Biochemist: The starting design is a 94-residue minibinder: MFRFFIFLIILFREKIQNVLGDLFELFYEAENDPNTNPKDIRELKKEMRKALKLYTEMVDQFQAFSKYFGRFDGNSDSVRQFRRIKRRIRRFLQ

Its target is a bacterial HTH-type transcriptional regulator: MMNQNEQHEADGVLNESREHFIQGMCTIAQFWGFPKAMGAVYGVVYLSDRPVGLNQLVELSGVTKGAVSTHVRALDRLGLVHKKIVVGDRRDFYTAETDFWKIVRNVLKEREKPEFDQALRTVGESRAMLKDMDGCEGECRERQAFCDERMKNMEEFFKMLDKLVATIVALDDLQQSTVGKVMGLFKGSID

In silico complex, binder last:
Amino acid sequence: MMNQNEQHEADGVLNESREHFIQGMCTIAQFWGFPKAMGAVYGVVYLSDRPVGLNQLVELSGVTKGAVSTHVRALDRLGLVHKKIVVGDRRDFYTAETDFWKIVRNVLKEREKPEFDQALRTVGESRAMLKDMDGCEGECRERQAFCDERMKNMEEFFKMLDKLVATIVALDDLQQSTVGKVMGLFKGSID
Amino acid sequence: MFRFFIFLIILFREKIQNVLGDLFELFYEAENDPNTNPKDIRELKKEMRKALKLYTEMVDQFQAFSKYFGRFDGNSDSVRQFRRIKRRIRRFLQ
């Protein structure tokens, strides 16, 4: 049985480790284009051994209550955390998603693809404006052609990104289905 | 943001390649198990052909995409492994 001094030192190291990890999550979040505070909130949930309520998230992350509420909803929408029902408690609780490949897939689908789709719409609208120009002759026509060619090249780039994401997601779906079928064969064989 | 996207698609490509390799090994073991129903093997070959087709499309898209980015993996071993896996699966499914 550890004496009180050894227990205090162990608790201190545990807290330092958690703070270091959470700081790392902030850095990773920034690298990935997310708010630092979102990384902090995720880090708290990930290191929790039980579902975490909003008040605990505020206390442990050091992020304001309004910001915690916003970030945890965004994390839930992206599939990085999940709302958990605790029997006998009406408060919202959250647990972390631990399947990192599921996280990568969800971020591609729920954040990256919509942003590329929006960029593609914006470029298309801009090109449409160029087609609607009146009174464009001489040097104006040359500038119009230059801008349209540049916008066209950007549009083609975004279309390539869109196809790549769609192909990756489709292949992942097919692989998961095939894994399930192969596993079903081993279940039948074992019998 | 864009740097994050590149990181994600490279990670996903590596996962896909690893899972395909694992599936090939599992399928090979199942086909060589006399207790396995031949009908189930035929259905799995059908699924594996679909996976190979999509995998080929993915590889072609990555190659076309390299025009906008440098090499996605900094490691030629990954490229050689990918080609080896593709040939093994294609040969097996014929």

How does the binder sit?

Structural biologist: Two of its helices lie along a largely hydrophobic, helical surface. The first runs from the target's Trp32 past Trp101 toward Phe186, and the second follows the target from Leu185 back to Phe157. Every structure and outcome here is predicted, not measured.

Biochemist: With that design as the reference, does Phe27 to Tyr reduce predicted affinity?

Structural biologist: Yes, it does. Neither side chain makes lasting contact with the target, but the binder shifts, and its Phe2 and Phe5 lose some packing. Why an added hydroxyl does this is unclear.

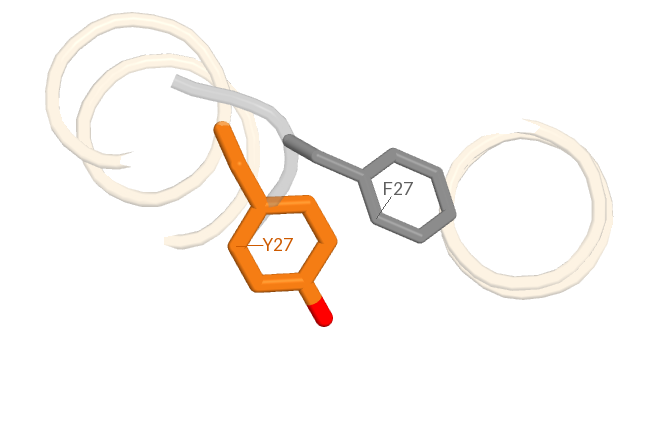
Phe27 to Tyr, with the old side chain gray and the new one orange; target residues, blue in the close-ups, are too distant to appear here. These views use one predicted model apiece and draw its polar contacts as dashes; some don't hold up in repeat predictions, and the text doesn't count them.

Biochemist: Would a mutant with Phe2 to Asn, Leu20 to Ile and Leu23 to Met bind better or worse?

Structural biologist: Far worse in the prediction, with no reliable placement. Phe2 normally nestles against the target's Phe116, Phe157 and Leu161, and Leu23 against Gln175, Thr178 and Val179, while Leu20 is peripheral. Trading a ring for a small polar group is a plausible cause, though untested alone.

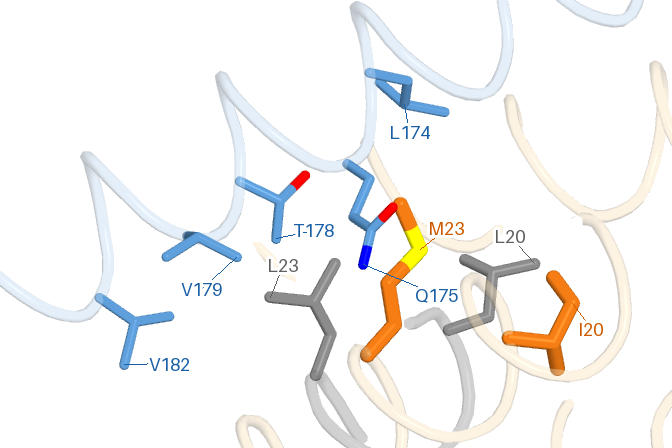
Leu23 to Met and Leu20 to Ile, with target residues Leu174, Gln175, Thr178, Val179 and Val182.

Biochemist: What happens to binding with Ala51 to Ile?

Structural biologist: It is predicted to improve. On the second helix, alanine reaches only the target's Leu174, whereas isoleucine also meets Leu171, Gln175 and Thr178, apparently filling spare room. This mutant becomes the reference.

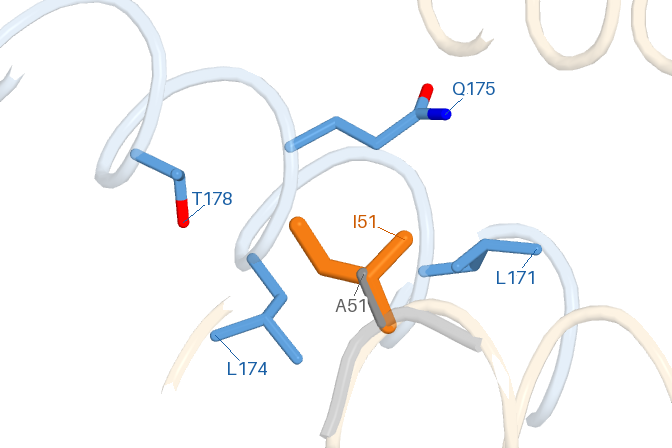
Ala51 to Ile, with target residues Leu171, Leu174, Gln175 and Thr178.

Biochemist: Does Ile9 to Leu reduce affinity?

Structural biologist: No, predicted affinity holds. Isoleucine rests against the target's Leu108, Leu164 and Ile168; leucine only grazes these, along with Leu161 and Val165. Either shape seems acceptable, and the reference stays.

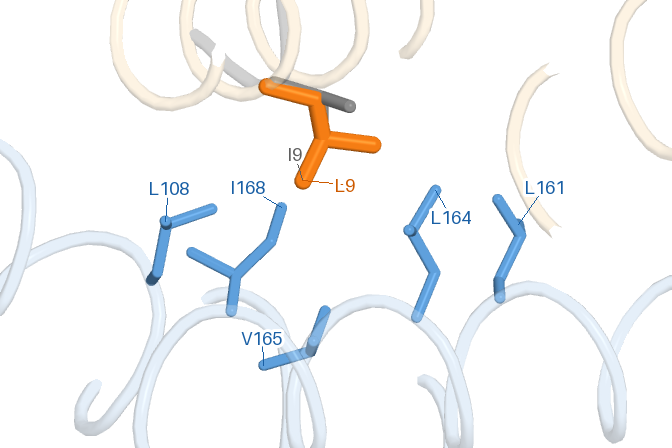
Ile9 to Leu, with target residues Leu108, Leu161, Leu164, Val165 and Ile168.

Biochemist: Would Lys50 to Asn, Leu54 to Pro and Tyr68 to Glu bind better or worse than the reference?

Structural biologist: Worse, in the model, and the binder shifts. Lys50 has little contact to lose, but Pro54 trades the target's Ala170 and Leu171 for Leu174, and Glu68 gives up Phe157 and Met160. Proline may also distort the helix; these effects cannot be separated.

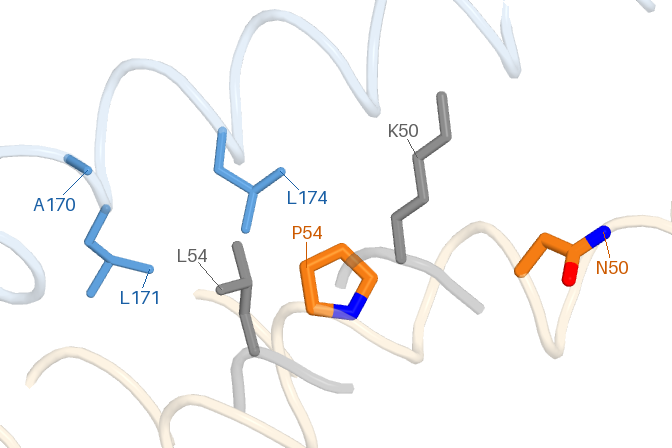
Leu54 to Pro and Lys50 to Asn, with target residues Ala170, Leu171 and Leu174.

Biochemist: What happens with Leu11 to Gln, Leu26 to Met and Phe65 to Arg?

Structural biologist: Predicted binding deteriorates sharply, leaving no dependable complex. In the reference, Leu11 meets the target's Trp101, Leu26 meets Val182 and Met183, and Phe65 sits among Phe157, Met160, Leu161 and Leu164. A charge in that greasy patch is one likely problem.

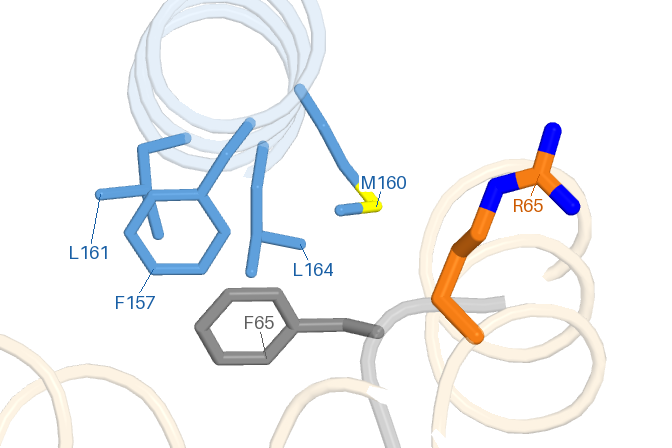
Phe65 to Arg, overlaid on the reference pose, with target residues Phe157, Met160, Leu161 and Leu164.

Biochemist: Do Phe7 to Leu, Leu26 to Trp and Leu44 to Lys reduce affinity?

Structural biologist: Yes, greatly, according to the prediction, which finds no convincing arrangement. Phe7 ordinarily lies against the target's Trp32, and both leucines against Val182. Added bulk and charge around that valine may be responsible.

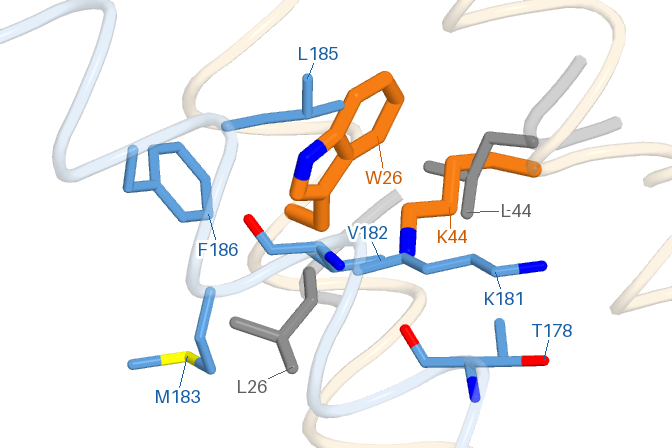
Leu26 to Trp and Leu44 to Lys, overlaid on the reference pose, with target residues including Val182, Met183 and Leu185.

Biochemist: Would Ile16 to Glu bind better or worse?

Structural biologist: Neither; it is predicted to be about the same. Glutamate loses the target's Ile168 and approaches the like-charged Asp172, but keeps Leu171 and the backbone hydrogen bond to Gln175. An extra hydrogen bond to Gln175 may compensate. The reference keeps isoleucine.

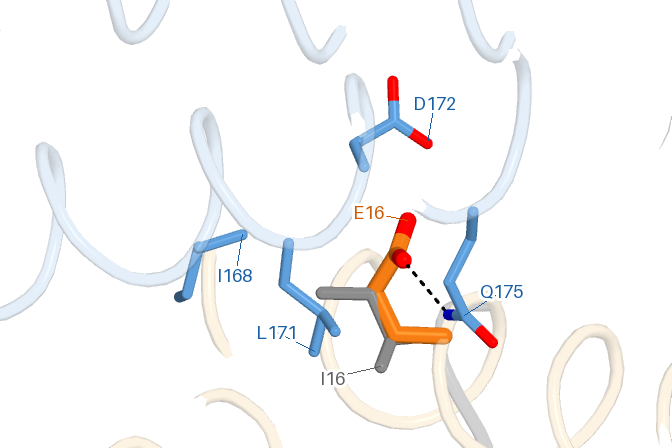
Ile16 to Glu, with target residues Ile168, Leu171, Asp172 and Gln175.

Biochemist: What happens with Lys15 to Glu, Glu29 to Ser and Lys50 to Met?

Structural biologist: Binding is expected to stay level. Position 15 loses its salt bridge to the target's Asp172 but gains a hydrogen bond to Trp101. Ser29 still touches Phe186, and Met50 settles against Leu174. The bridge looks dispensable in this combination, which is not carried forward.

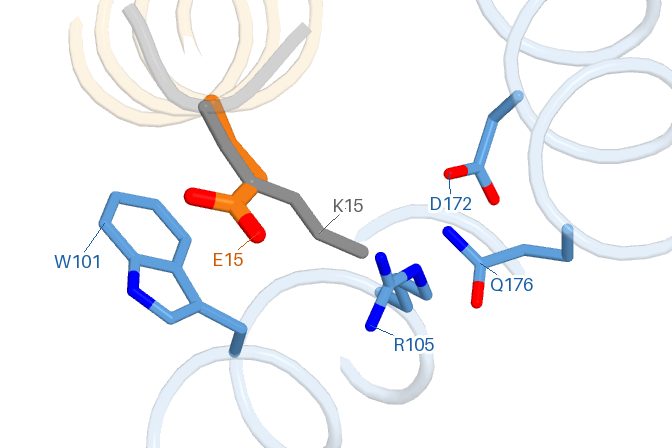
Lys15 to Glu, with target residues Trp101, Arg105, Asp172 and Gln176.

Biochemist: Do Phe4 to Arg, Thr36 to Val and Gln61 to Leu reduce affinity?

Structural biologist: No, the predicted affinity is much the same. Arg4 keeps the target's Trp32, exchanging Phe34 and Val107 for Phe31 and a salt bridge to Glu112. Val36, in a loop, picks up Leu185 and Phe186, while Leu61 forfeits a hydrogen bond to Thr167. Gains and losses may cancel, and the reference stands.

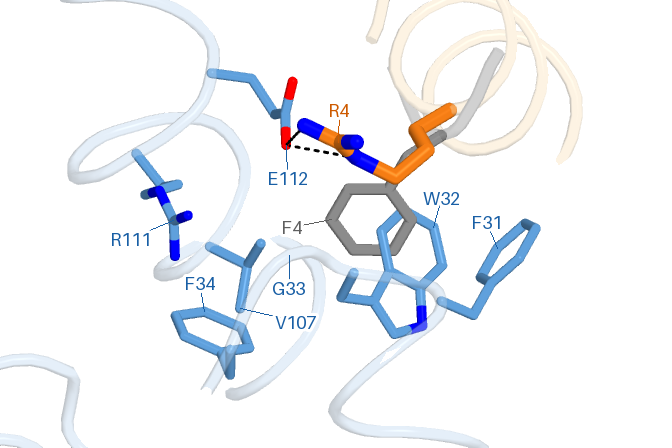
Phe4 to Arg, with target residues including Phe31, Trp32, Phe34, Val107 and Glu112.

Biochemist: Would Glu47 to Asn bind better or worse?

Structural biologist: About equally, by prediction. The salt bridge to the target's Lys181 gives way to glancing contacts, so it probably contributes little. The reference retains glutamate.

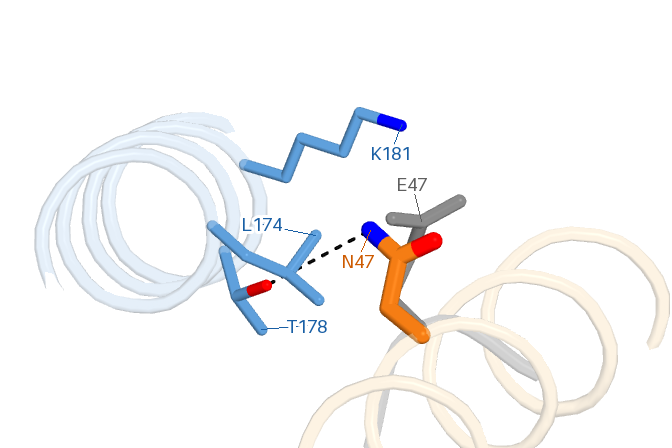
Glu47 to Asn, with target residues Leu174, Thr178 and Lys181.

Biochemist: What happens with Arg3 to Lys, Val19 to Ser and Gln61 to Leu?

Structural biologist: Binding probably stays level in the model, so the reference is unchanged. Position 3 loses a faint contact with the target's Phe31, and Ser19 loosens against Gln175. Leu61 keeps Lys163 and Leu164 but again drops the Thr167 hydrogen bond, which seems optional.

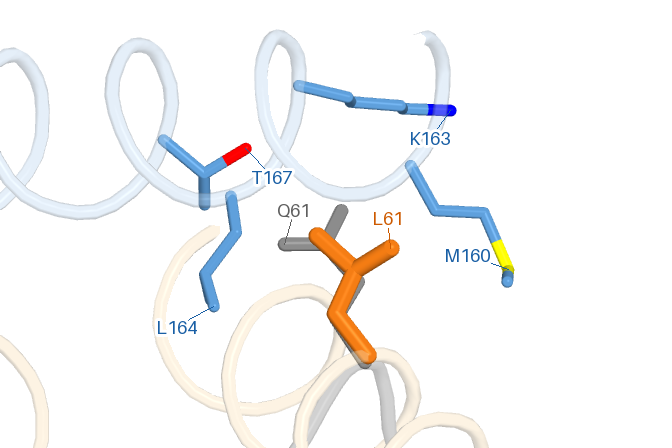
Gln61 to Leu, with target residues Met160, Lys163, Leu164 and Thr167.

Biochemist: Do Phe4 to Arg, Leu8 to Ile and Phe65 to Leu reduce affinity?

Structural biologist: No, they raise predicted affinity. Arg4 now forms salt bridges with the target's Glu112 and Glu115, despite nearby Arg111. Ile8 exchanges Val107 for Trp32, and Leu65 releases Leu164 but holds the rest of its hydrophobic patch. The credit belongs to the set, especially since Arg4 brings no net gain in its earlier combination. This is the new reference.

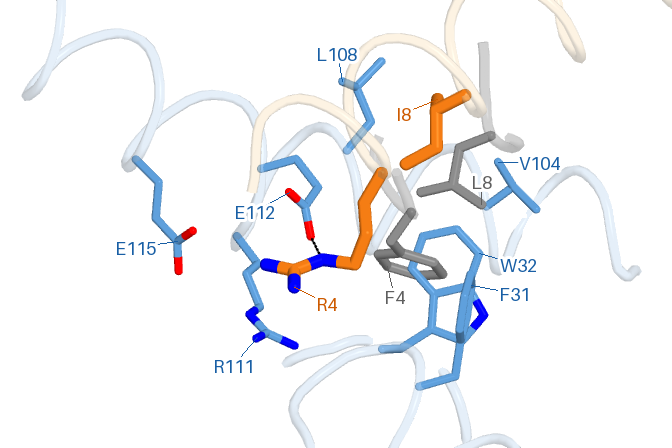
Phe4 to Arg and Leu8 to Ile, with target residues including Trp32, Val104, Leu108, Glu112 and Glu115.

Biochemist: Would Leu11 to Lys, Val19 to Asp and Leu54 to Arg bind better or worse than that?

Structural biologist: Worse, in the prediction. Lys11 still lies against the target's Trp101, but Asp19 leaves Gln175 and sits near the negative Asp172, and Arg54 loses Ala170. Repulsion and poorer packing could both contribute.

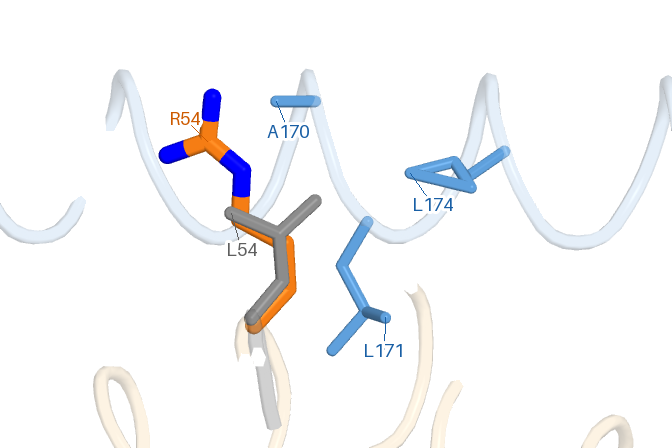
Leu54 to Arg, with target residues Ala170, Leu171 and Leu174.

Biochemist: What happens with Ile16 to Tyr?

Structural biologist: Predicted binding falls steeply. Tyrosine makes hydrogen bonds to the target's Asp172 and the Ile168 backbone, yet loses packing against Ile168 and the backbone hydrogen bond to Gln175. The binder's Phe12, Leu23 and Ala30 also lose contacts. Since glutamate is tolerated here, the ring's bulk is a likelier problem than polarity.

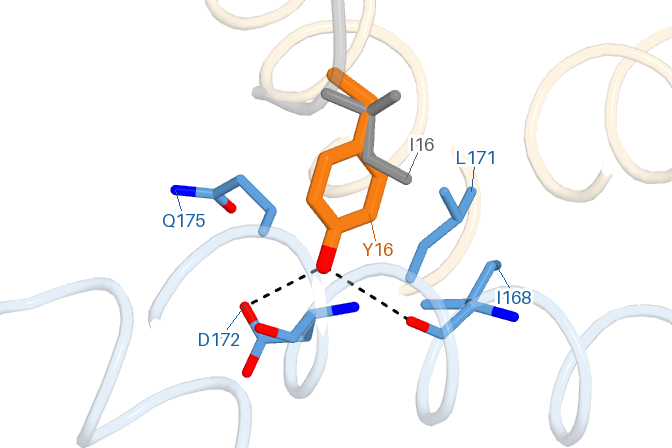
Ile16 to Tyr, with target residues Ile168, Leu171, Asp172 and Gln175.

Biochemist: Do Ala64 to Lys, Leu65 to Met and Phe69 to Val reduce affinity?

Structural biologist: No, the model leaves it about as is. Position 64 still just brushes the target's Met160, Met65 regains Leu164, and Val69 keeps Phe157. This patch seems to accept several nonpolar shapes. The reference stays.

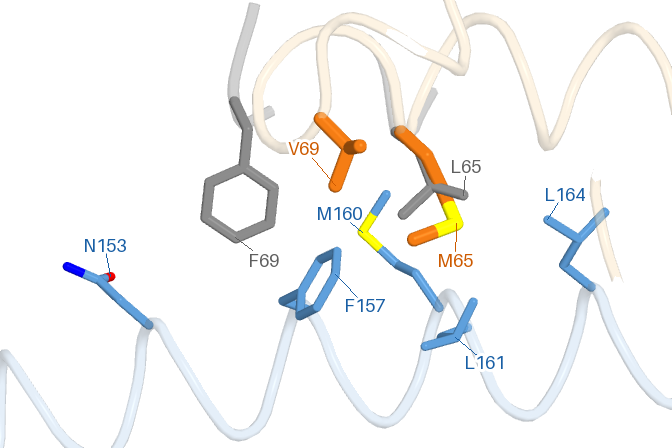
Leu65 to Met and Phe69 to Val, with target residues including Phe157, Met160, Leu161 and Leu164.

Biochemist: Which design is best overall?

Structural biologist: The one carrying Ala51 to Ile, Phe4 to Arg, Leu8 to Ile and Phe65 to Leu. It is predicted to bind far better than the start, with a confidently modelled interface: MFRRFIFIIILFREKIQNVLGDLFELFYEAENDPNTNPKDIRELKKEMRKILKLYTEMVDQFQALSKYFGRFDGNSDSVRQFRRIKRRIRRFLQ

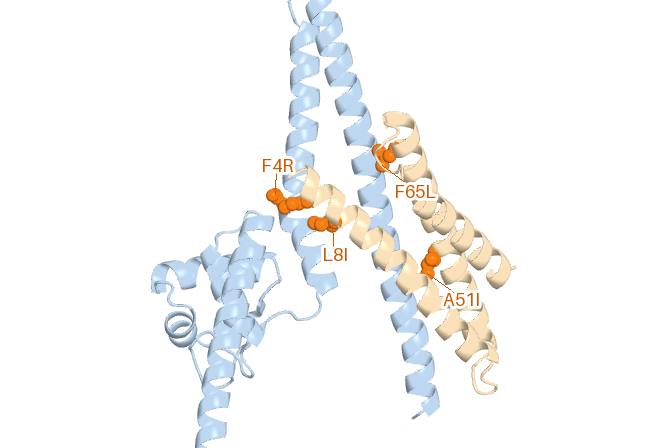
The final complex, with the target pale blue, the binder pale orange and the side chains changed from the start as orange spheres.

Biochemist: So what does this target want from a binder?

Structural biologist: The predictions favor continuous hydrophobic packing from both helices. The binder's Phe2, Phe5, Ile8 and Phe12 cover the target from Phe116 to Trp101, and Leu23, Leu26 and Leu44 cover Val179 to Met183, though their individual importance is untested. The clearest single gain is isoleucine at 51, against the target's Leu174 and Thr178. Position 65 suits a nonpolar side chain, and arginine fits at 4, beside the target's Glu112 and Glu115. The polar links from binder positions 15, 47 and 61 appear negotiable.

The predictions disfavor tyrosine at 16 or 27. Less certainly, because those mutations come in groups, they argue against replacing Phe2, Leu11, Leu26 or Leu54, putting charges at 44 or 65 where the target is hydrophobic, or placing aspartate at 19 near the target's Asp172.